Mutating an antibody Fv against a Mesorhizobium DUF982 protein

The target is a DUF982 domain-containing protein from Mesorhizobium: MNCDRDGSRHSSSERITPLRRCCLRSQGVAVMRDEQFDIPVTIESERIGRPLAVTRTVQAASLLVDKWPDEKRGPKYRAALKAMMDAMEQRRAVGSARRAFAAAAKEADVFVREGRH

Starting Fv, with heavy chain (HC) and light chain (LC) each numbered sequentially: VH: DVQLQESGPSLVKPSQTLSLTCSVTGDIISSYYWSWIRKFPGNRLEYMGYVSYSGSTYYNPSLKSRISITRDTSKNQYYLDLNSVTTEDTATYYCANRLGSYWGQGTLVTVSA VL: DIVLTQSPATLSVTPGNSVSLSCRASQSVIGLLHWYQQKSHESPRLLIKYVSIRESGIPSRFSGSGSGTDFTLSINSVETEDFGMYFCQQALEGPDTFGGGTKLEIK

Every structure and binding outcome described here is a computational prediction, not a measurement.

The first mutant changes HC serine 31 to methionine and HC serine 54 to asparagine. The former grazes the target's Arg47 and Lys67, the latter its Asp70 and Glu71. The pair badly underperforms the starting design in silico. No reliable pose emerges, and such light contacts do not explain why.

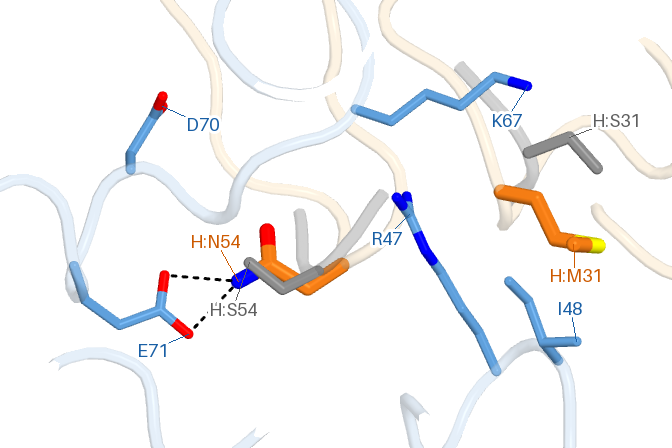
HC serine 31 to methionine and serine 54 to asparagine near target Arg47, Lys67, Asp70 and Glu71, with old side chains gray, new ones orange and target residues blue. These views use one predicted model apiece and draw its polar contacts as dashes; the text counts only contacts that most of the models share.

HC serine 31 to leucine comes with LC glutamate 93 to leucine, replacing a residue that brushes target Arg78. The ranking hardly moves. HC Leu31 rests against target Lys67 and LC Leu93 finds no steady partner, so this edge of the HC apparently can accommodate a larger side chain.

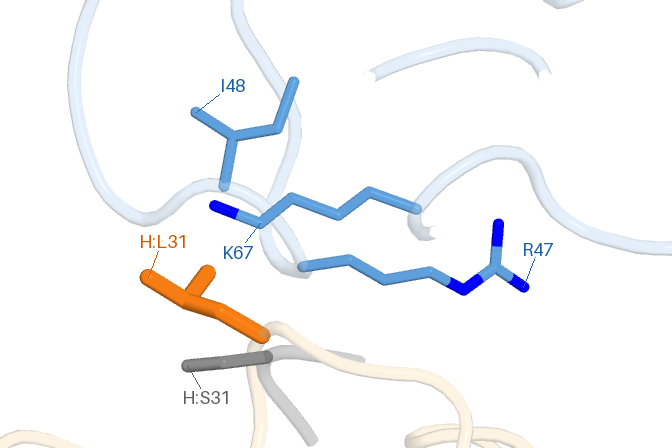
HC serine 31 to leucine beside target Arg47, Ile48 and Lys67.

Next are LC isoleucine 30 to tryptophan, where the isoleucine lies against target Lys82, and LC leucine 92 to aspartate, at a position without steady contact. By the model, this mutant is far less likely to bind. It has no convincing pose; the bulky indole or the added charge could be responsible.

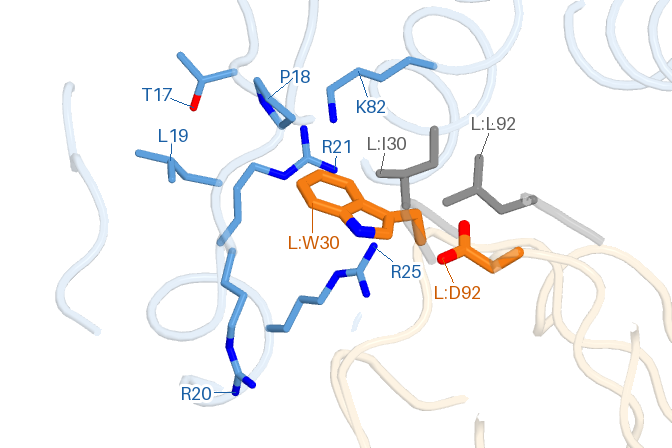
LC isoleucine 30 to tryptophan and leucine 92 to aspartate, with target Arg20, Arg21, Arg25 and Lys82.

HC tyrosine 33 to serine removes a ring nestled among target Asp66, Lys67, Asp70 and Arg73, along with hydrogen bonds to that loop. LC leucine 32 to glutamine replaces a contact with target Met85. The modelled interaction gets much weaker. No pose is dependable, plausibly because both chains give up nonpolar surface.

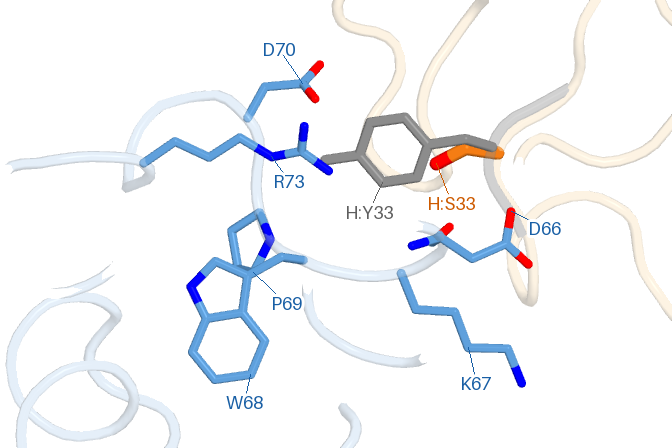
HC tyrosine 33 to serine, overlaid on the earlier pose, with target Asp66 through Asp70 and Arg73.

HC serine 31 to glutamine, at the edge near target Arg47, is paired with HC asparagine 97 to arginine, replacing a hydrogen-bond partner of target Asp66. This mutant ranks far worse and cannot be placed with confidence. Arginine suits an aspartate in charge, but may be awkwardly long here.

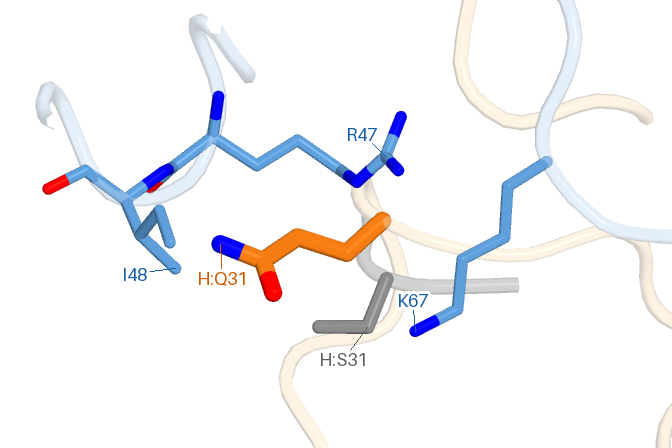
HC serine 31 to glutamine, overlaid on the earlier pose, near target Arg47 and Lys67.

HC isoleucine 29 to aspartate and LC glycine 94 to lysine both alter residues with no steady target contact. Together they outperform the start in silico, and the mutant becomes the current lead. HC Asp29 forms a salt bridge with target Arg47 and a backbone hydrogen bond to Lys67. LC Lys94 pairs with target Asp70, despite the like charge of nearby Arg73. Charge complementarity is the likely benefit, though neither mutation can be credited alone.

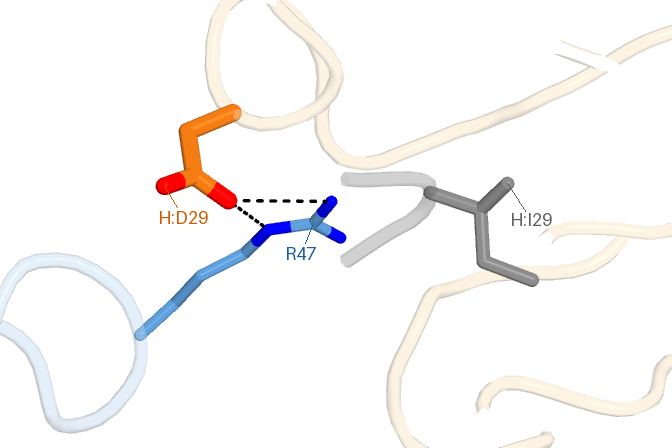
HC isoleucine 29 to aspartate beside target Arg47, with the old binder overlaid on the new pose.

On that background come HC tyrosine 33 to methionine and LC alanine 91 to serine. The tyrosine lies along the target's Asp66 to Asp70 stretch, hydrogen bonding to Trp68 and Asp70; the alanine has no steady partner. The result is expected to be a much stronger binder and takes over as the current lead. HC Met33 presses on target Asp66 and Trp68 and makes a main-chain hydrogen bond with Asp66, which HC Asn97 also engages again. LC Ser91 only skims target Val65. A flexible, nonpolar side chain may let the HC seat better against this loop.

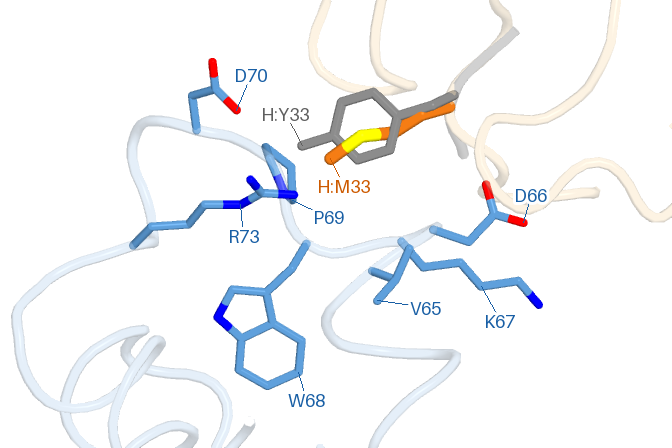
HC tyrosine 33 to methionine against target Val65 through Asp70 and Arg73.

HC tyrosine 53 to aspartate takes a ring off target Glu46 and Pro69, while LC leucine 32 to proline takes a leucine off target Leu81 and Met85. The modelled interaction weakens sharply, leaving no trustworthy pose. Aspartate could repel Glu46, and proline could distort the LC loop.

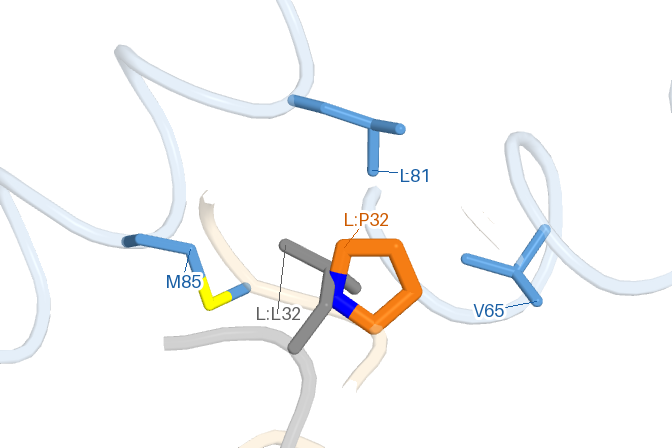
LC leucine 32 to proline near target Val65, Leu81 and Met85.

HC asparagine 97 to arginine returns, again replacing a hydrogen bond to target Asp66, now with LC lysine 94 to leucine, replacing the salt bridge to Asp70. The mutant ranks worse than the current lead. HC Arg97 does form a salt bridge with Asp66, but LC Leu94 merely leans on Asp70, and HC Tyr50 lets go of that residue. The new ion pair seems not to cover those losses.

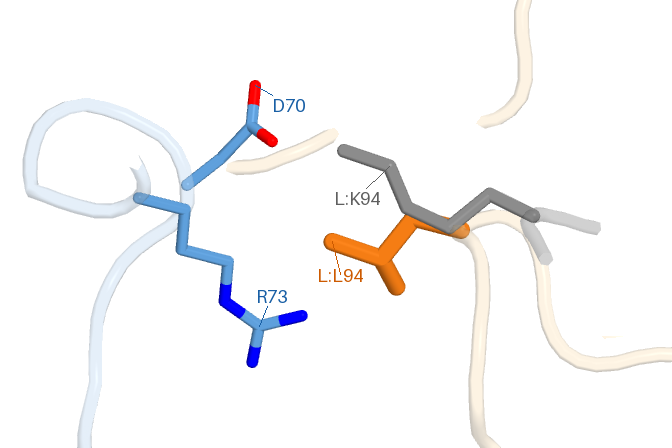
LC lysine 94 to leucine beside target Asp70 and Arg73.

LC serine 91 to glycine and LC leucine 92 to proline change neighbors that, respectively, graze target Val65 and now rest on target Arg78. In silico, the pair underperforms. LC Pro92 contacts target Val65 and Leu81, LC Gly91 has no steady partner, and HC Arg98 loses its hydrogen bond to the Val65 backbone. Altered loop geometry is a possible cause.

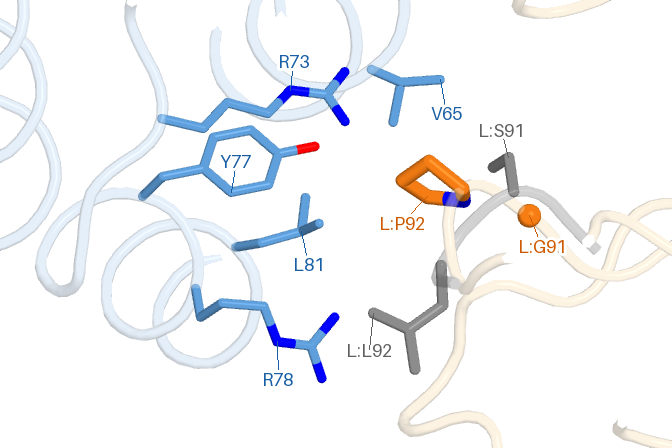
LC serine 91 to glycine and leucine 92 to proline near target Val65, Arg78 and Leu81.

HC methionine 33 to tyrosine restores the original residue at target Asp66 and Trp68. Alongside it, HC arginine 98 to lysine replaces a side chain that lies on target Val65 and hydrogen bonds to its backbone. Binding becomes far less likely, by the model. HC Tyr33 bonds to the target loop but lacks the main-chain link to Asp66, and HC Lys98 loses Val65. This fits a preference for methionine, although the missing guanidinium may matter as much.

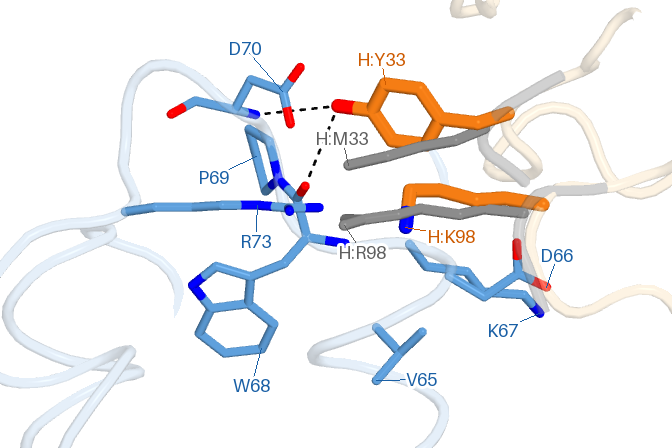
HC methionine 33 to tyrosine and arginine 98 to lysine, with target Val65 through Asp70 and Arg73.

HC tyrosine 53 to lysine, at target Glu46 and Pro69, is combined with LC leucine 92 to phenylalanine, at target Arg78. A much weaker binder is expected. LC Phe92 keeps the Arg78 contact, but HC Lys53 holds nothing steadily, and HC Met33 loses Trp68 and its main-chain bond to Asp66. With neither charge faring well at HC position 53, the ring's packing is probably what counts.

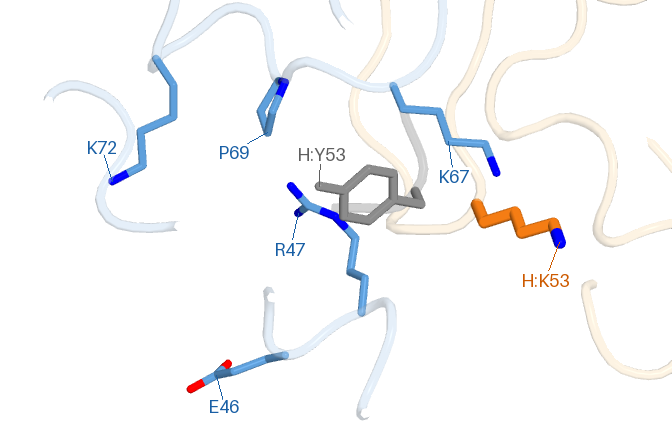
HC tyrosine 53 to lysine near target Glu46, Arg47 and Pro69.

LC serine 52 to valine replaces a residue that touches target Val31 and Met32 and hydrogen bonds to the Met32 backbone. LC serine 91 to glutamine enlarges one that skims target Val65. The ranking falls steeply. LC Gln91 adds little, and LC Val52 retains only packing on Met32, suggesting that the lost hydroxyl helped hold this target loop.

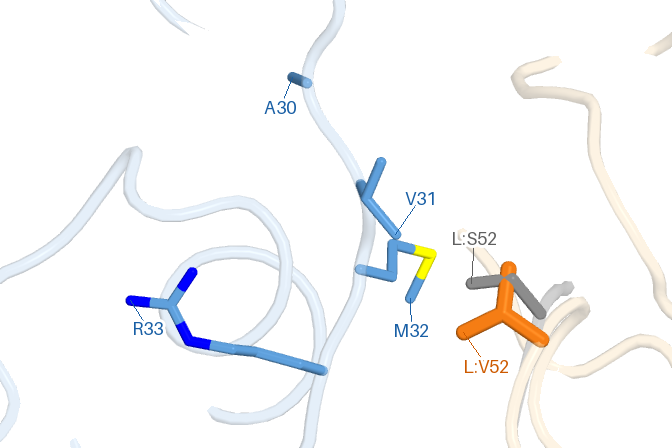
LC serine 52 to valine against target Ala30 through Arg33.

HC tyrosine 58 to arginine changes a residue just reaching target Asp70, and LC glutamate 93 to phenylalanine changes one now salt-bridged to target Arg78. The modelled interaction gets weaker. HC Arg58 pairs with Asp70, while LC Phe93 has no steady contact. Since LC Lys94 already serves Asp70, the new bridge may be worth less than the old one.

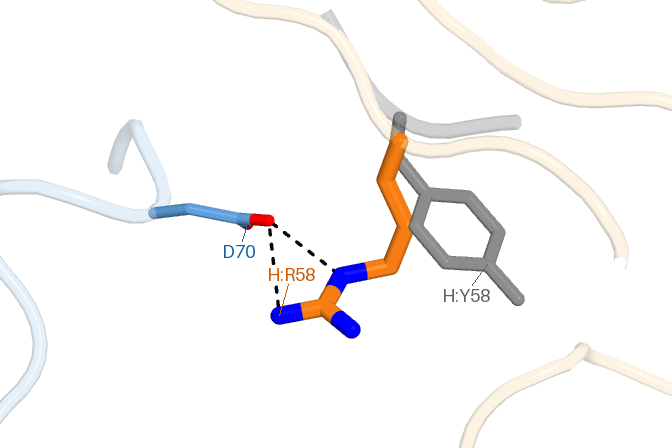
HC tyrosine 58 to arginine beside target Asp70.

HC aspartate 29 to tryptophan replaces a residue that only brushes target Arg47 in the current lead, and LC leucine 92 to glutamate replaces the packing on target Arg78. This combination underperforms in silico. HC Trp29 just grazes target Glu46, and LC Glu92 forms no salt bridge. HC Met33 and HC Arg98 also lose target Trp68 and Val65, respectively, so peripheral changes may be unsettling the center.

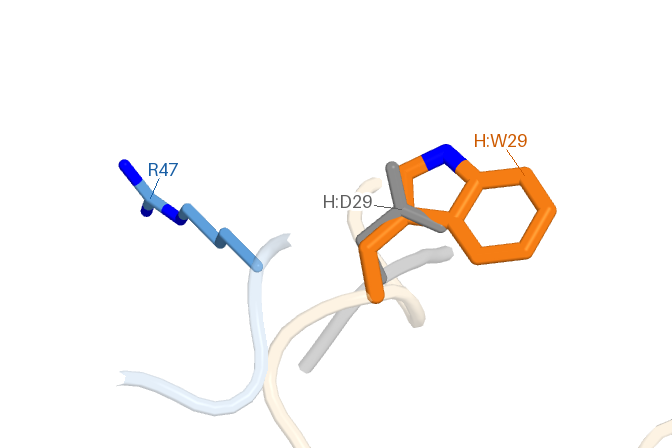
HC aspartate 29 to tryptophan near target Arg47.

HC tyrosine 32 to aspartate removes a ring from target Asp66 and Lys67, and LC glycine 31 to isoleucine adds bulk where the glycine lightly touches target Met32 and Met85. The model makes this mutant much less likely to bind and gives no credible pose. Repulsion from Asp66 and crowding between the methionines are both plausible.

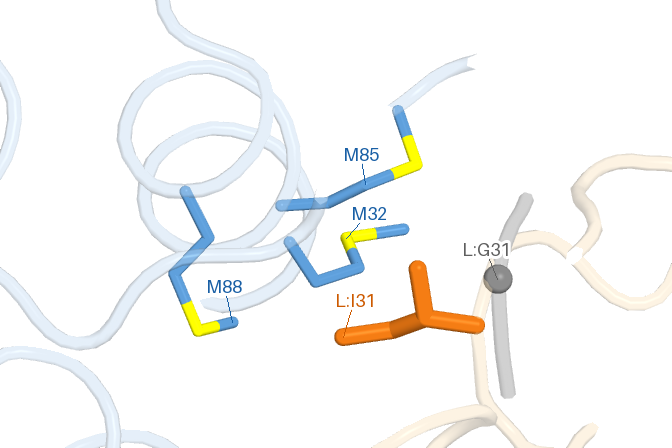
LC glycine 31 to isoleucine near target Met32, Met85 and Met88.

LC glycine 31 to serine, near those same methionines, accompanies LC serine 52 to arginine, at the hydrogen bond to the target's Met32 backbone. The mutant ranks far worse. LC Ser31 contacts target Met85 and hydrogen bonds to Glu89, but LC Arg52, like valine before it, loses the backbone bond, and LC Val51 slips off Met32. A looser grip on that loop is a likely explanation.

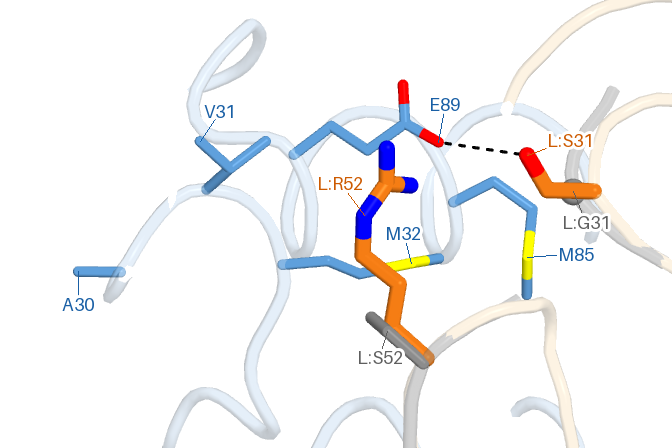
LC glycine 31 to serine and serine 52 to arginine, with target Val31, Met32, Met85 and Glu89.

HC tyrosine 32 to serine, at target Asp66 and Lys67, comes with LC tyrosine 50 to phenylalanine. The LC tyrosine sits among target Val58, Ala61, Met85 and Met88 and hydrogen bonds to Ser62. The modelled interaction is essentially unchanged, and the current lead stays. HC Ser32 hydrogen bonds to Lys67, while LC Phe50 keeps the hydrophobic contacts and adds Val65. The LC ring appears to matter more than its hydroxyl.

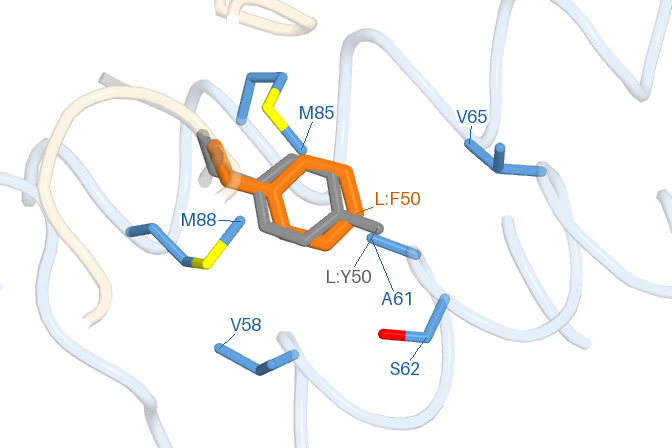
LC tyrosine 50 to phenylalanine among target Val58, Ala61, Ser62, Val65, Met85 and Met88.

The best design carries HC isoleucine 29 to aspartate, HC tyrosine 33 to methionine, LC alanine 91 to serine and LC glycine 94 to lysine. It ranks far better than the start, with a confidently predicted interface.

Final sequence: VH: DVQLQESGPSLVKPSQTLSLTCSVTGDIDSSYMWSWIRKFPGNRLEYMGYVSYSGSTYYNPSLKSRISITRDTSKNQYYLDLNSVTTEDTATYYCANRLGSYWGQGTLVTVSA VL: DIVLTQSPATLSVTPGNSVSLSCRASQSVIGLLHWYQQKSHESPRLLIKYVSIRESGIPSRFSGSGSGTDFTLSINSVETEDFGMYFCQQSLEKPDTFGGGTKLEIK

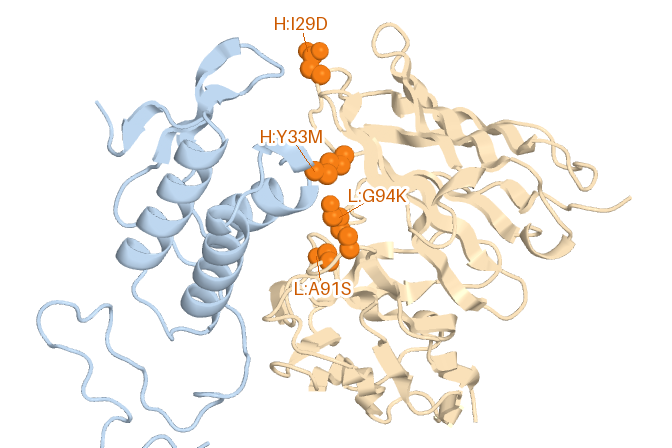
The final complex, with the target pale blue, the binder pale orange and side chains that differ from the start as orange spheres.

Because mutations came in pairs, individual preferences remain inferences. Around the target's Val65 to Glu71 stretch, the predictions favor methionine at HC 33, a hydrogen-bonding asparagine at HC 97, arginine at HC 98 and an aromatic ring at HC 53 over Pro69. On the hydrophobic face formed by target Val58, Ala61, Leu81, Met85 and Met88, they favor an aromatic at LC 50 and leucine at LC 32. Serine at LC 52 holds the target's Met32 backbone, with glycine at LC 31 nearby. At the rim, they favor LC Lys94 opposite target Asp70, and LC Leu92 and Glu93 against target Arg78.

The predictions argue against charge at HC 53, aspartate at HC 32, bulk at LC 31, proline at LC 32 or 92, and trading an established hydrogen bond or salt bridge for a new contact elsewhere.